# Tuning a minibinder against a phosphodiesterase GAF domain

The target is the GAF domain of human cGMP-specific 3',5'-cyclic phosphodiesterase: DVTALCHKIFLHIHGLISADRYSLFLVCEDSSNDKFLISRLFDVAEGSTLEEVSNNCIRLEWNKGIVGHVAALGEPLNIKDAYEDPRFNAEVDQITGYKTQSILCMPIKNHREEVVGVAQAINKKSGNGGTFTEKDEKDFAAYLAFCGIVL

The starting design is a 91-residue minibinder: LIVRQEVPLSRLARREIRGPDAPELRALIRRMMENGLFLISERDNITGAITFIFRIGGITFSRTFSKAELEAKYASVDDAAEAFLRILPRL

Here is the predicted structure of the unmutated complex.
Amino acid sequence: DVTALCHKIFLHIHGLISADRYSLFLVCEDSSNDKFLISRLFDVAEGSTLEEVSNNCIRLEWNKGIVGHVAALGEPLNIKDAYEDPRFNAEVDQITGYKTQSILCMPIKNHREEVVGVAQAINKKSGNGGTFTEKDEKDFAAYLAFCGIVL
Amino acid sequence: LIVRQEVPLSRLARREIRGPDAPELRALIRRMMENGLFLISERDNITGAITFIFRIGGITFSRTFSKAELEAKYASVDDAAEAFLRILPRL
């Protein structure tokens, strides 16, 4: 069950990388074979049910924003300040009042090197809101390589 | 049969909003109105579920509230709409 698997992956990432926010997107195709990305909104509480998770949805256009660029290029990004990166879409921050600063965003690739998903961590918590380290990059990449095999 | 309607943000703005996050929710609603953004509800008349939908900049956010959840947790559809809007800052 893809939803149950995504939920387990999401929870594991919370334990792996210290950040304020996390997201996990899967690559999907519409009836016209045009690609897009879907994430379900996850309640971080450990007691969340699969039904509760499945009720939420974030849909992203392909090749838009940081997540879309990582999906399209298949290359990780470690961004120190989102507002200085021209690929960053600030519109959501402007409406919600949340300020995105640091972003670690990586593709999830299957055994054929095809991007099947994208995982993102936002606003590194350790060190008074610092940036994602080289260790964070290595830990994230290693886990996501495993995720690509099982997805 | 799905019935799609706009949820009037001006109506939500006039409600008594409670809780420690009330100032943030009021500010969100105001910014949505100032930017000409819409909140949509889709009622599934077969299941009784309601899905709230918000779209900005090529991103679509939605959440489905089952009939059981609506009856158990919310006094009105507008209370559920407020709950949906509270999710957005956490994303």

The site combines a strand edge with a neighboring helix. The binder's fourth strand and the loop before it form backbone hydrogen bonds with target Asn55, Cys57, Arg59 and Glu61, while binder Ile59 and Phe61 cover nonpolar side chains nearby. On the target helix, Ile95 is surrounded by binder Leu28, Arg31, Asn35, Leu37 and Ile56. The binder's C-terminal tail reaches target Arg21 and Ile58.

All structures and binding effects here are computed estimates, untested by experiment. Each trial makes one or more substitutions in the working design, the best-ranked variant up to that point.

## Trial 1: V7L

The predicted call on V7L is that it greatly reduces binding. Binder Val7, in the first strand, has no stable contact with the target, yet the leucine variant cannot be placed on the target reliably. The larger side chain may disturb the binder's fold, though the contacts offer no explanation. Valine stays.

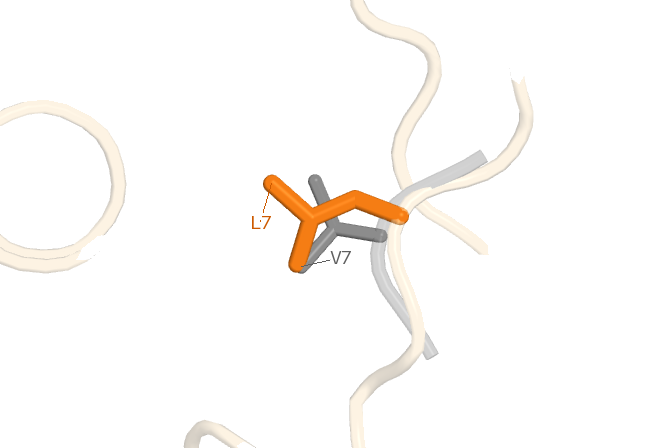
V7L, with no target residue near enough to draw; close-ups show old side chains in gray, new ones in orange and target residues in blue. Here and below, any dashes link polar atoms that lie close in one sampled model; the discussion ignores those that don't recur across predictions.

## Trial 2: A81V

The computed verdict on A81V is reduced binding. Neither residue engages the target from this position in the binder's fourth helix, but hydrogen bonds to target Thr96 and Asn55 disappear elsewhere. The added bulk may shift how the binder sits, and alanine is retained.

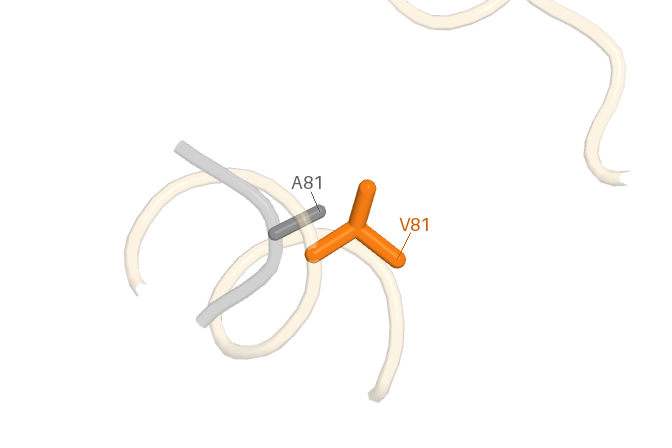
A81V, with no target residue close enough to show.

## Trial 3: G58T

For G58T, the modeled call is no real difference. Threonine in this binder loop rests against target Glu61, where glycine makes a backbone hydrogen bond. Nonpolar contacts with target Val92 and Ile95 appear while hydrogen bonds to Asn89 and Asn55 go, perhaps an even trade. The working design is unchanged.

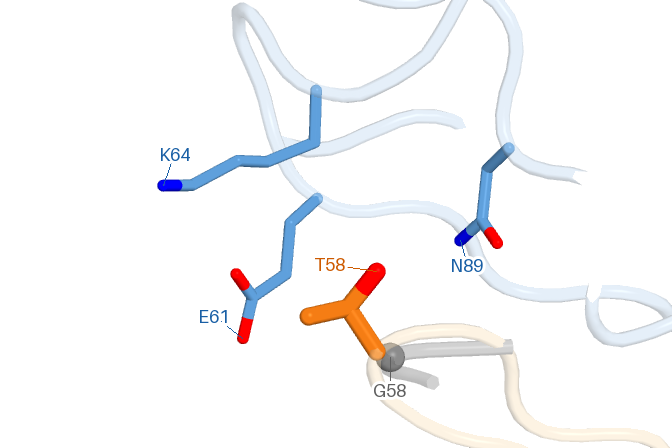
G58T beside target Glu61, Lys64 and Asn89.

## Trial 4: R31E + I87L

The predicted outcome for R31E + I87L, compared with the working design, is a large loss. No dependable binding arrangement emerges. Binder Arg31, in the second helix, normally hydrogen-bonds to the backbone of target Ile95 and Thr96, and glutamate cannot donate such bonds. That is a plausible cause, but the fourth-helix substitution at 87 could contribute. Neither is kept.

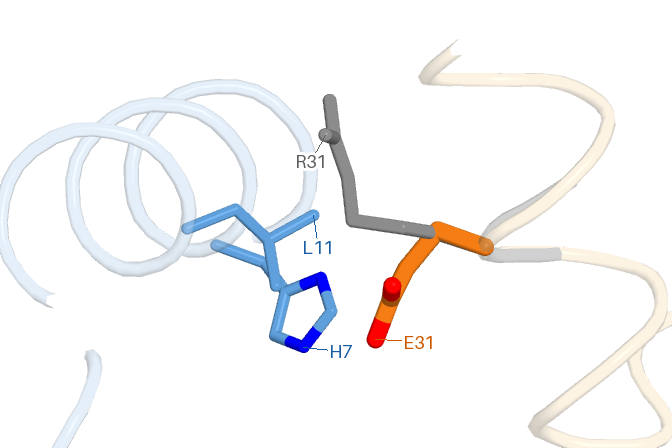
R31E with the old binder overlaid on the new pose, near target His7 and Leu11.

## Trial 5: R31H + T60Y + L91W

With R31H + T60Y + L91W in place, the binder is predicted to underperform the working design. Its shorter His31 only grazes target Gln94 and Ile95, losing arginine's hydrogen bonds. Binder Tyr60 preserves the strand pairing with target Arg59, and Trp91 adds contact with target Phe42. The extra aromatic surface may fail to offset a looser hold on the helix. The set is dropped.

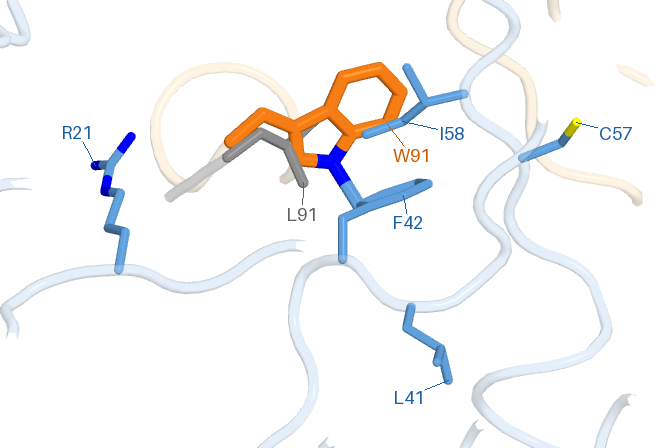
L91W among target Arg21, Leu41, Phe42, Cys57 and Ile58.

## Trial 6: I56A

After I56A, the binder is expected to hold on about as tightly as the working design. Trimming this third-strand side chain removes its contact with target Ile95 and leaves it just brushing Glu91 and Val92. Binder Arg31 also loses its hydrogen bonds, though new ones to target Glu91 and Glu52 elsewhere may compensate. Isoleucine stays.

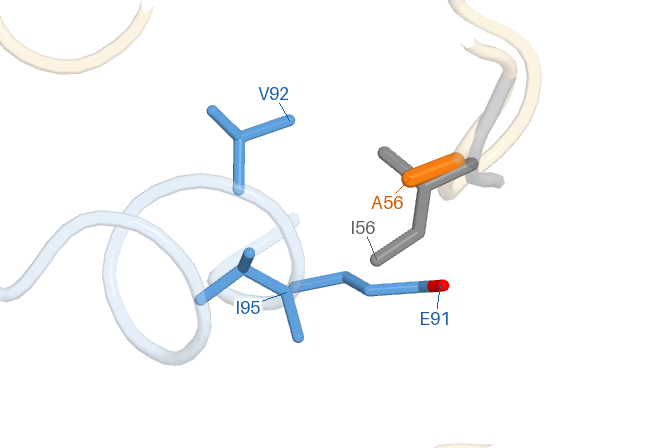
I56A facing target Glu91, Val92 and Ile95.

## Trial 7: E24R + L91Q

The prediction for E24R + L91Q is that it enhances binding. The binder's last residue leaves nonpolar target Ile58 and, as glutamine, lies against Tyr98. Binder Phe61 gains contact with target Phe42, while position 24 has no lasting target contact in either form. A resettled tail could explain the gain, as could the charge reversal at 24. Both substitutions enter the working design.

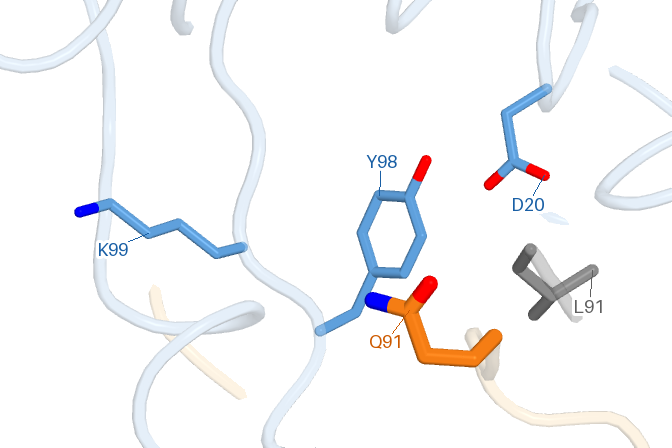
L91Q with the old binder overlaid on the new pose, near target Asp20, Tyr98 and Lys99.

## Trial 8: N35F

The modeled verdict on N35F is reduced binding. Both side chains reach target Ile95 from the binder's second helix, so the ring finds no new partner. Elsewhere, binder Phe61 loses target Phe42 and the strand pairing at target Asn55 opens. The bulky ring may nudge the binder out of position, and it is not kept.

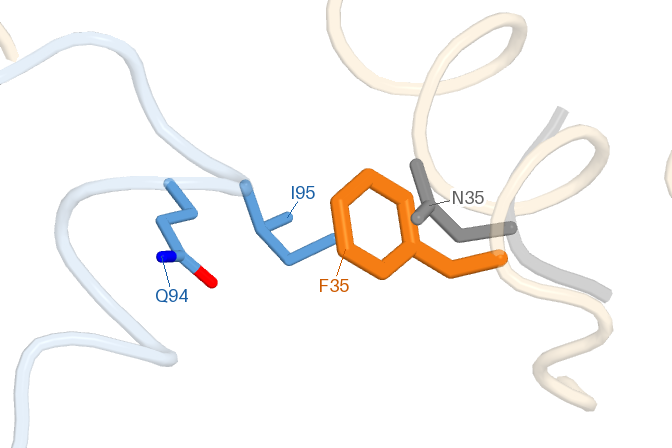
N35F next to target Gln94 and Ile95.

## Trial 9: L28I

For L28I, the computed call is better binding. This second-helix residue of the binder shifts its contact from target Ile95 to Thr96. Isoleucine is the same size as leucine but branches closer to the backbone, so shape is the likely reason, even though binder Arg31 loses its hydrogen bond to target Thr96. L28I is carried forward.

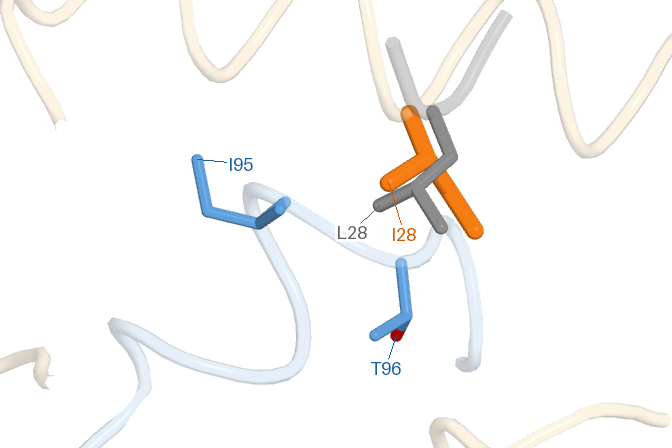
L28I beside target Ile95 and Thr96.

## Trial 10: N35R + F54L + G58S

Against the working design, the predicted outcome for N35R + F54L + G58S is a gain. Binder Arg35 extends along target Gln94 as well as Ile95, and binder Ser58 meets target Glu61 and Lys64. Binder Leu54 gives up phenylalanine's contact with Ile95. A flexible arginine and a small polar serine plausibly suit these partly polar surfaces, but their effects are not separated. All three are adopted.

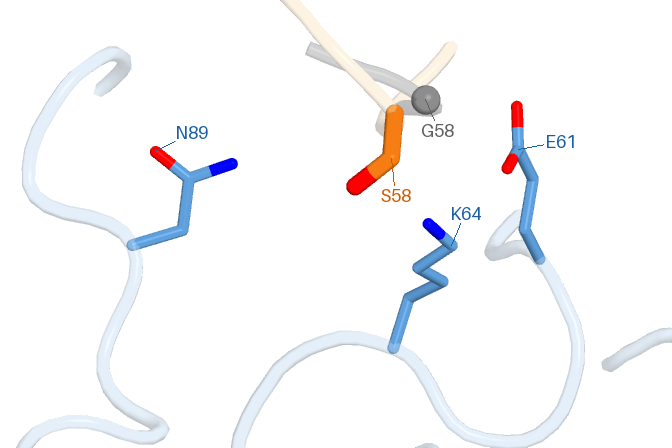
G58S with target Glu61, Lys64 and Asn89.

## Trial 11: E34S + I56A + I87L

With E34S + I56A + I87L, the modeled binder underperforms the working design. Its Ala56 retains target Glu91 but loses Val92 and Ile95, while Leu87 moves from target Phe42 toward Glu52 and Asn56. Binder position 34 stays off the interface. Lost nonpolar contact may matter, although I56A alone is about neutral in the starting design. None is kept.

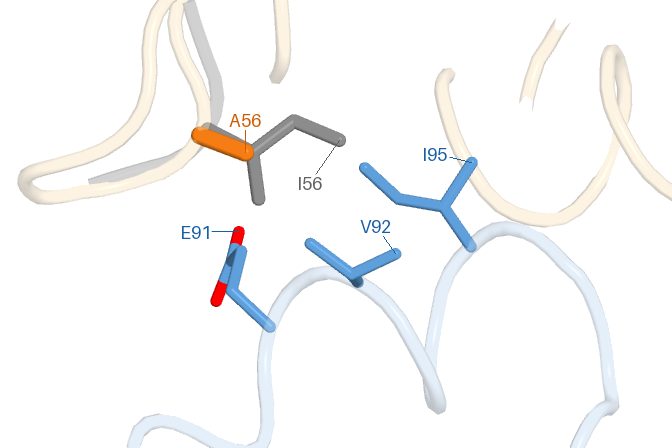
I56A opposite target Glu91, Val92 and Ile95.

## Trial 12: I28W + T60Y + I87V

After I28W + T60Y + I87V, the binder is predicted to hold on more loosely than the working design. Its Trp28 touches only target Thr96, where isoleucine by now spans Ile95 too. Binder Tyr60 leans on target Glu61, which loses its salt bridge to binder Arg55, and Val87 trades target Phe42 for Asn56. Crowding by the large rings is one possible explanation. The set is discarded.

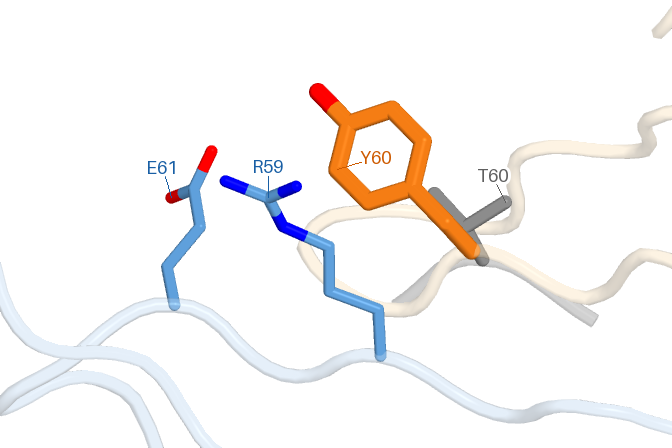
T60Y near target Arg59 and Glu61.

## Trial 13: S58Y + S62L

The computed call on S58Y + S62L is that it sharply reduces binding. The resulting complex is too uncertain to read contacts from. In the working design, Ser58 sits against target Glu61 and Lys64, and Ser62 pairs its backbone with target Cys57. Bulk at either binder position might obstruct the strand pairing. Both serines stay.

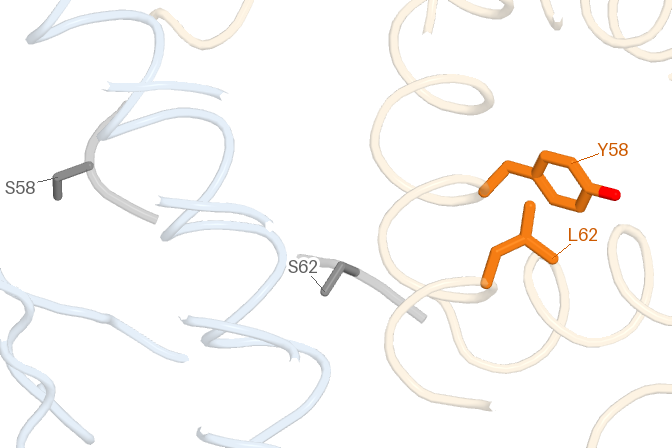
S58Y + S62L with the old binder overlaid on the new pose and no target residue near enough to draw.

## Trial 14: R31L + R35S

The predicted verdict on R31L + R35S is weaker binding. Binder Leu31 still touches target Ile95, but its side chain cannot hydrogen-bond to the backbone there. Binder Ser35 loses target Gln94 and scarcely reaches Ile95. Together they suggest that this helix rewards long side chains with polar tips, and both arginines remain.

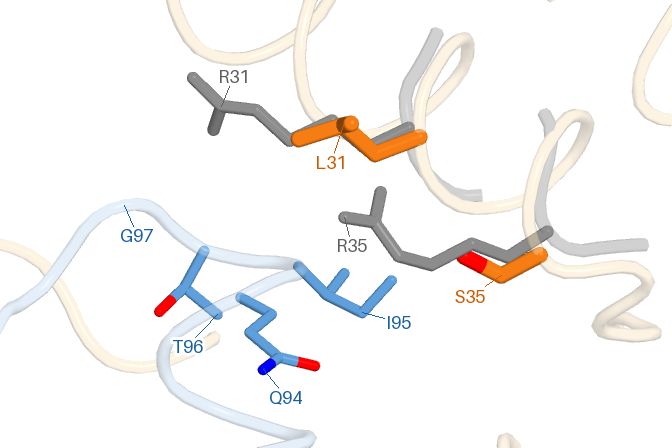
R31L + R35S alongside target Gln94, Ile95, Thr96 and Gly97.

## Trial 15: F38R + I59V + I87N

For F38R + I59V + I87N, the modeled call is slightly better. Binder Val59 keeps isoleucine's contacts with target Leu60 and Val92. Binder Asn87 withdraws from target Phe42, while Pro89 in the tail settles against target Phe42 and Ile58. Binder position 38 has no consistent target contact before or after. This trial cannot apportion the small gain, and all three are carried forward.

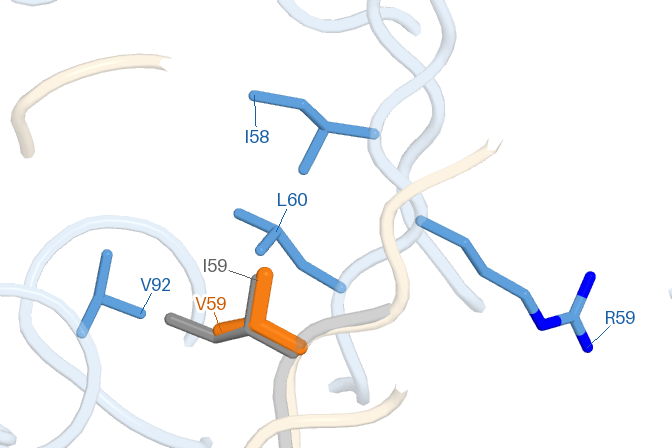
I59V among target Ile58, Arg59, Leu60 and Val92.

## Trial 16: V59I

The computed outcome for V59I, relative to the working design, is a loss. Restoring isoleucine keeps contact with target Leu60 but loses Val92, and neighboring binder Ser58 loses its backbone hydrogen bond with target Glu61. This reversal isolates position 59 and suggests that the smaller valine lets the strand seat better in this background. Valine stays.

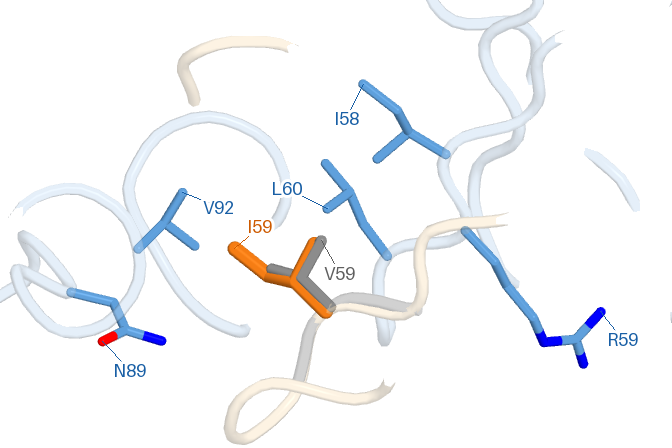
V59I with target Ile58, Arg59, Leu60, Asn89 and Val92.

## Trial 17: R35N + I56A

With R35N + I56A in place, the binder is expected to fall short of the working design. Its Asn35 leaves target Ile95 and only skims Gln94, while its Ala56 loses target Val92 and Ile95. Binder Ile28 slips off Ile95 too. Shortening both side chains probably leaves this nonpolar patch poorly covered, and the pair is dropped.

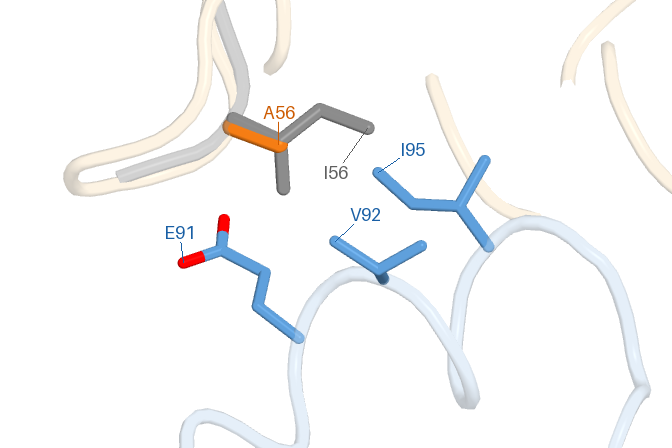
I56A near target Glu91, Val92 and Ile95.

## Trial 18: Q5E + R55K + I56V

After Q5E + R55K + I56V, the predicted grip is about as tight as the working design's. Binder Lys55 preserves the salt bridge to target Glu61, and Val56 keeps target Glu91 and Val92 while losing Ile95. Binder position 5 remains outside the interface. Conserving charge and branching may be enough here. The working design stands.

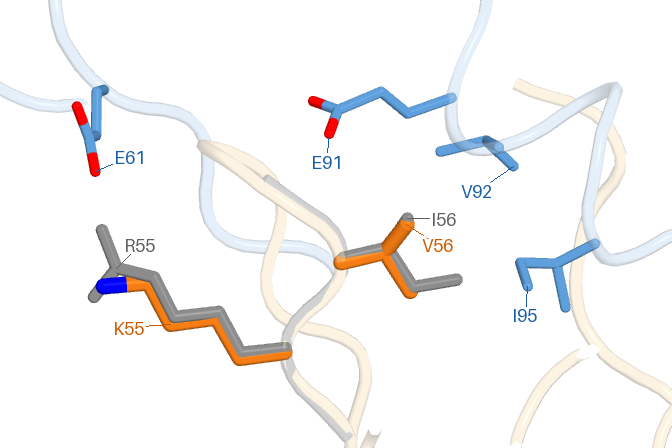
R55K + I56V with target Glu61, Glu91, Val92 and Ile95.

## Trial 19: N45L

The modeled call on N45L is that it does essentially nothing to binding. This binder loop position makes no persistent target contact with either side chain. Some contacts shift around the binder's tail and Ile28, with no clear net effect. Asparagine is retained.

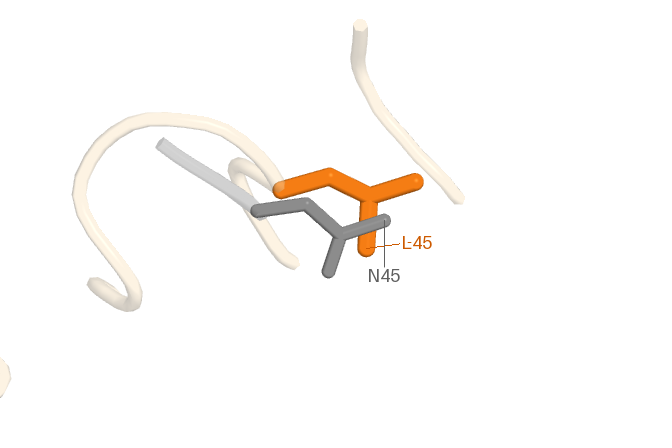
N45L, with no target residue within drawing range.

## What this target wants from a binder

The best design overall comes from trial 15 and carries E24R + L28I + N35R + F38R + F54L + G58S + I59V + I87N + L91Q. Its interface is modeled with confidence, and its predicted binding is far better than the starting design's.

Its sequence is: LIVRQEVPLSRLARREIRGPDAPRLRAIIRRMMERGLRLISERDNITGAITFILRIGSVTFSRTFSKAELEAKYASVDDAAEAFLRNLPRQ

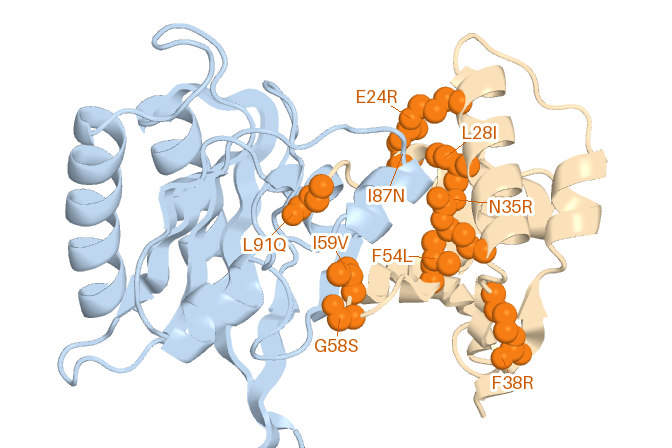
The final complex, with the target pale blue, the binder pale orange and side chains that differ from the start as orange spheres.

The predictions favor a binder that pairs with the target's strand edge, using the backbone at positions 58, 60 and 62 to meet target Glu61, Arg59 and Cys57. Small residues appear to suit 58 and 62. Between them, binder Val59 and Phe61 cover target Ile58, Leu60 and Val92, with valine preferred over isoleucine at 59. Either arginine or lysine at binder position 55 can form the salt bridge to target Glu61.

They also favor a close fit around target Ile95 and its neighbors. On the binder, that means isoleucine at 28, an arginine at 31 that hydrogen-bonds to the target backbone, a long polar side chain at 35, and nonpolar support from Met32, Leu37 and the more tolerant position 56. The tail adds contacts with target Phe42, Tyr98 and Gln120. Single substitutions support Ile28 and Val59, whereas the case for the arginines at 31 and 35 and for Gln91 rests on combined changes.

The predictions argue against phenylalanine at binder position 35, and against enlarging Val7 or Ala81 even though neither sits at the interface. Combinations that remove Arg31, shorten Arg35, or put bulky residues at 28, 58, 60 or 62 also fare worse in the models.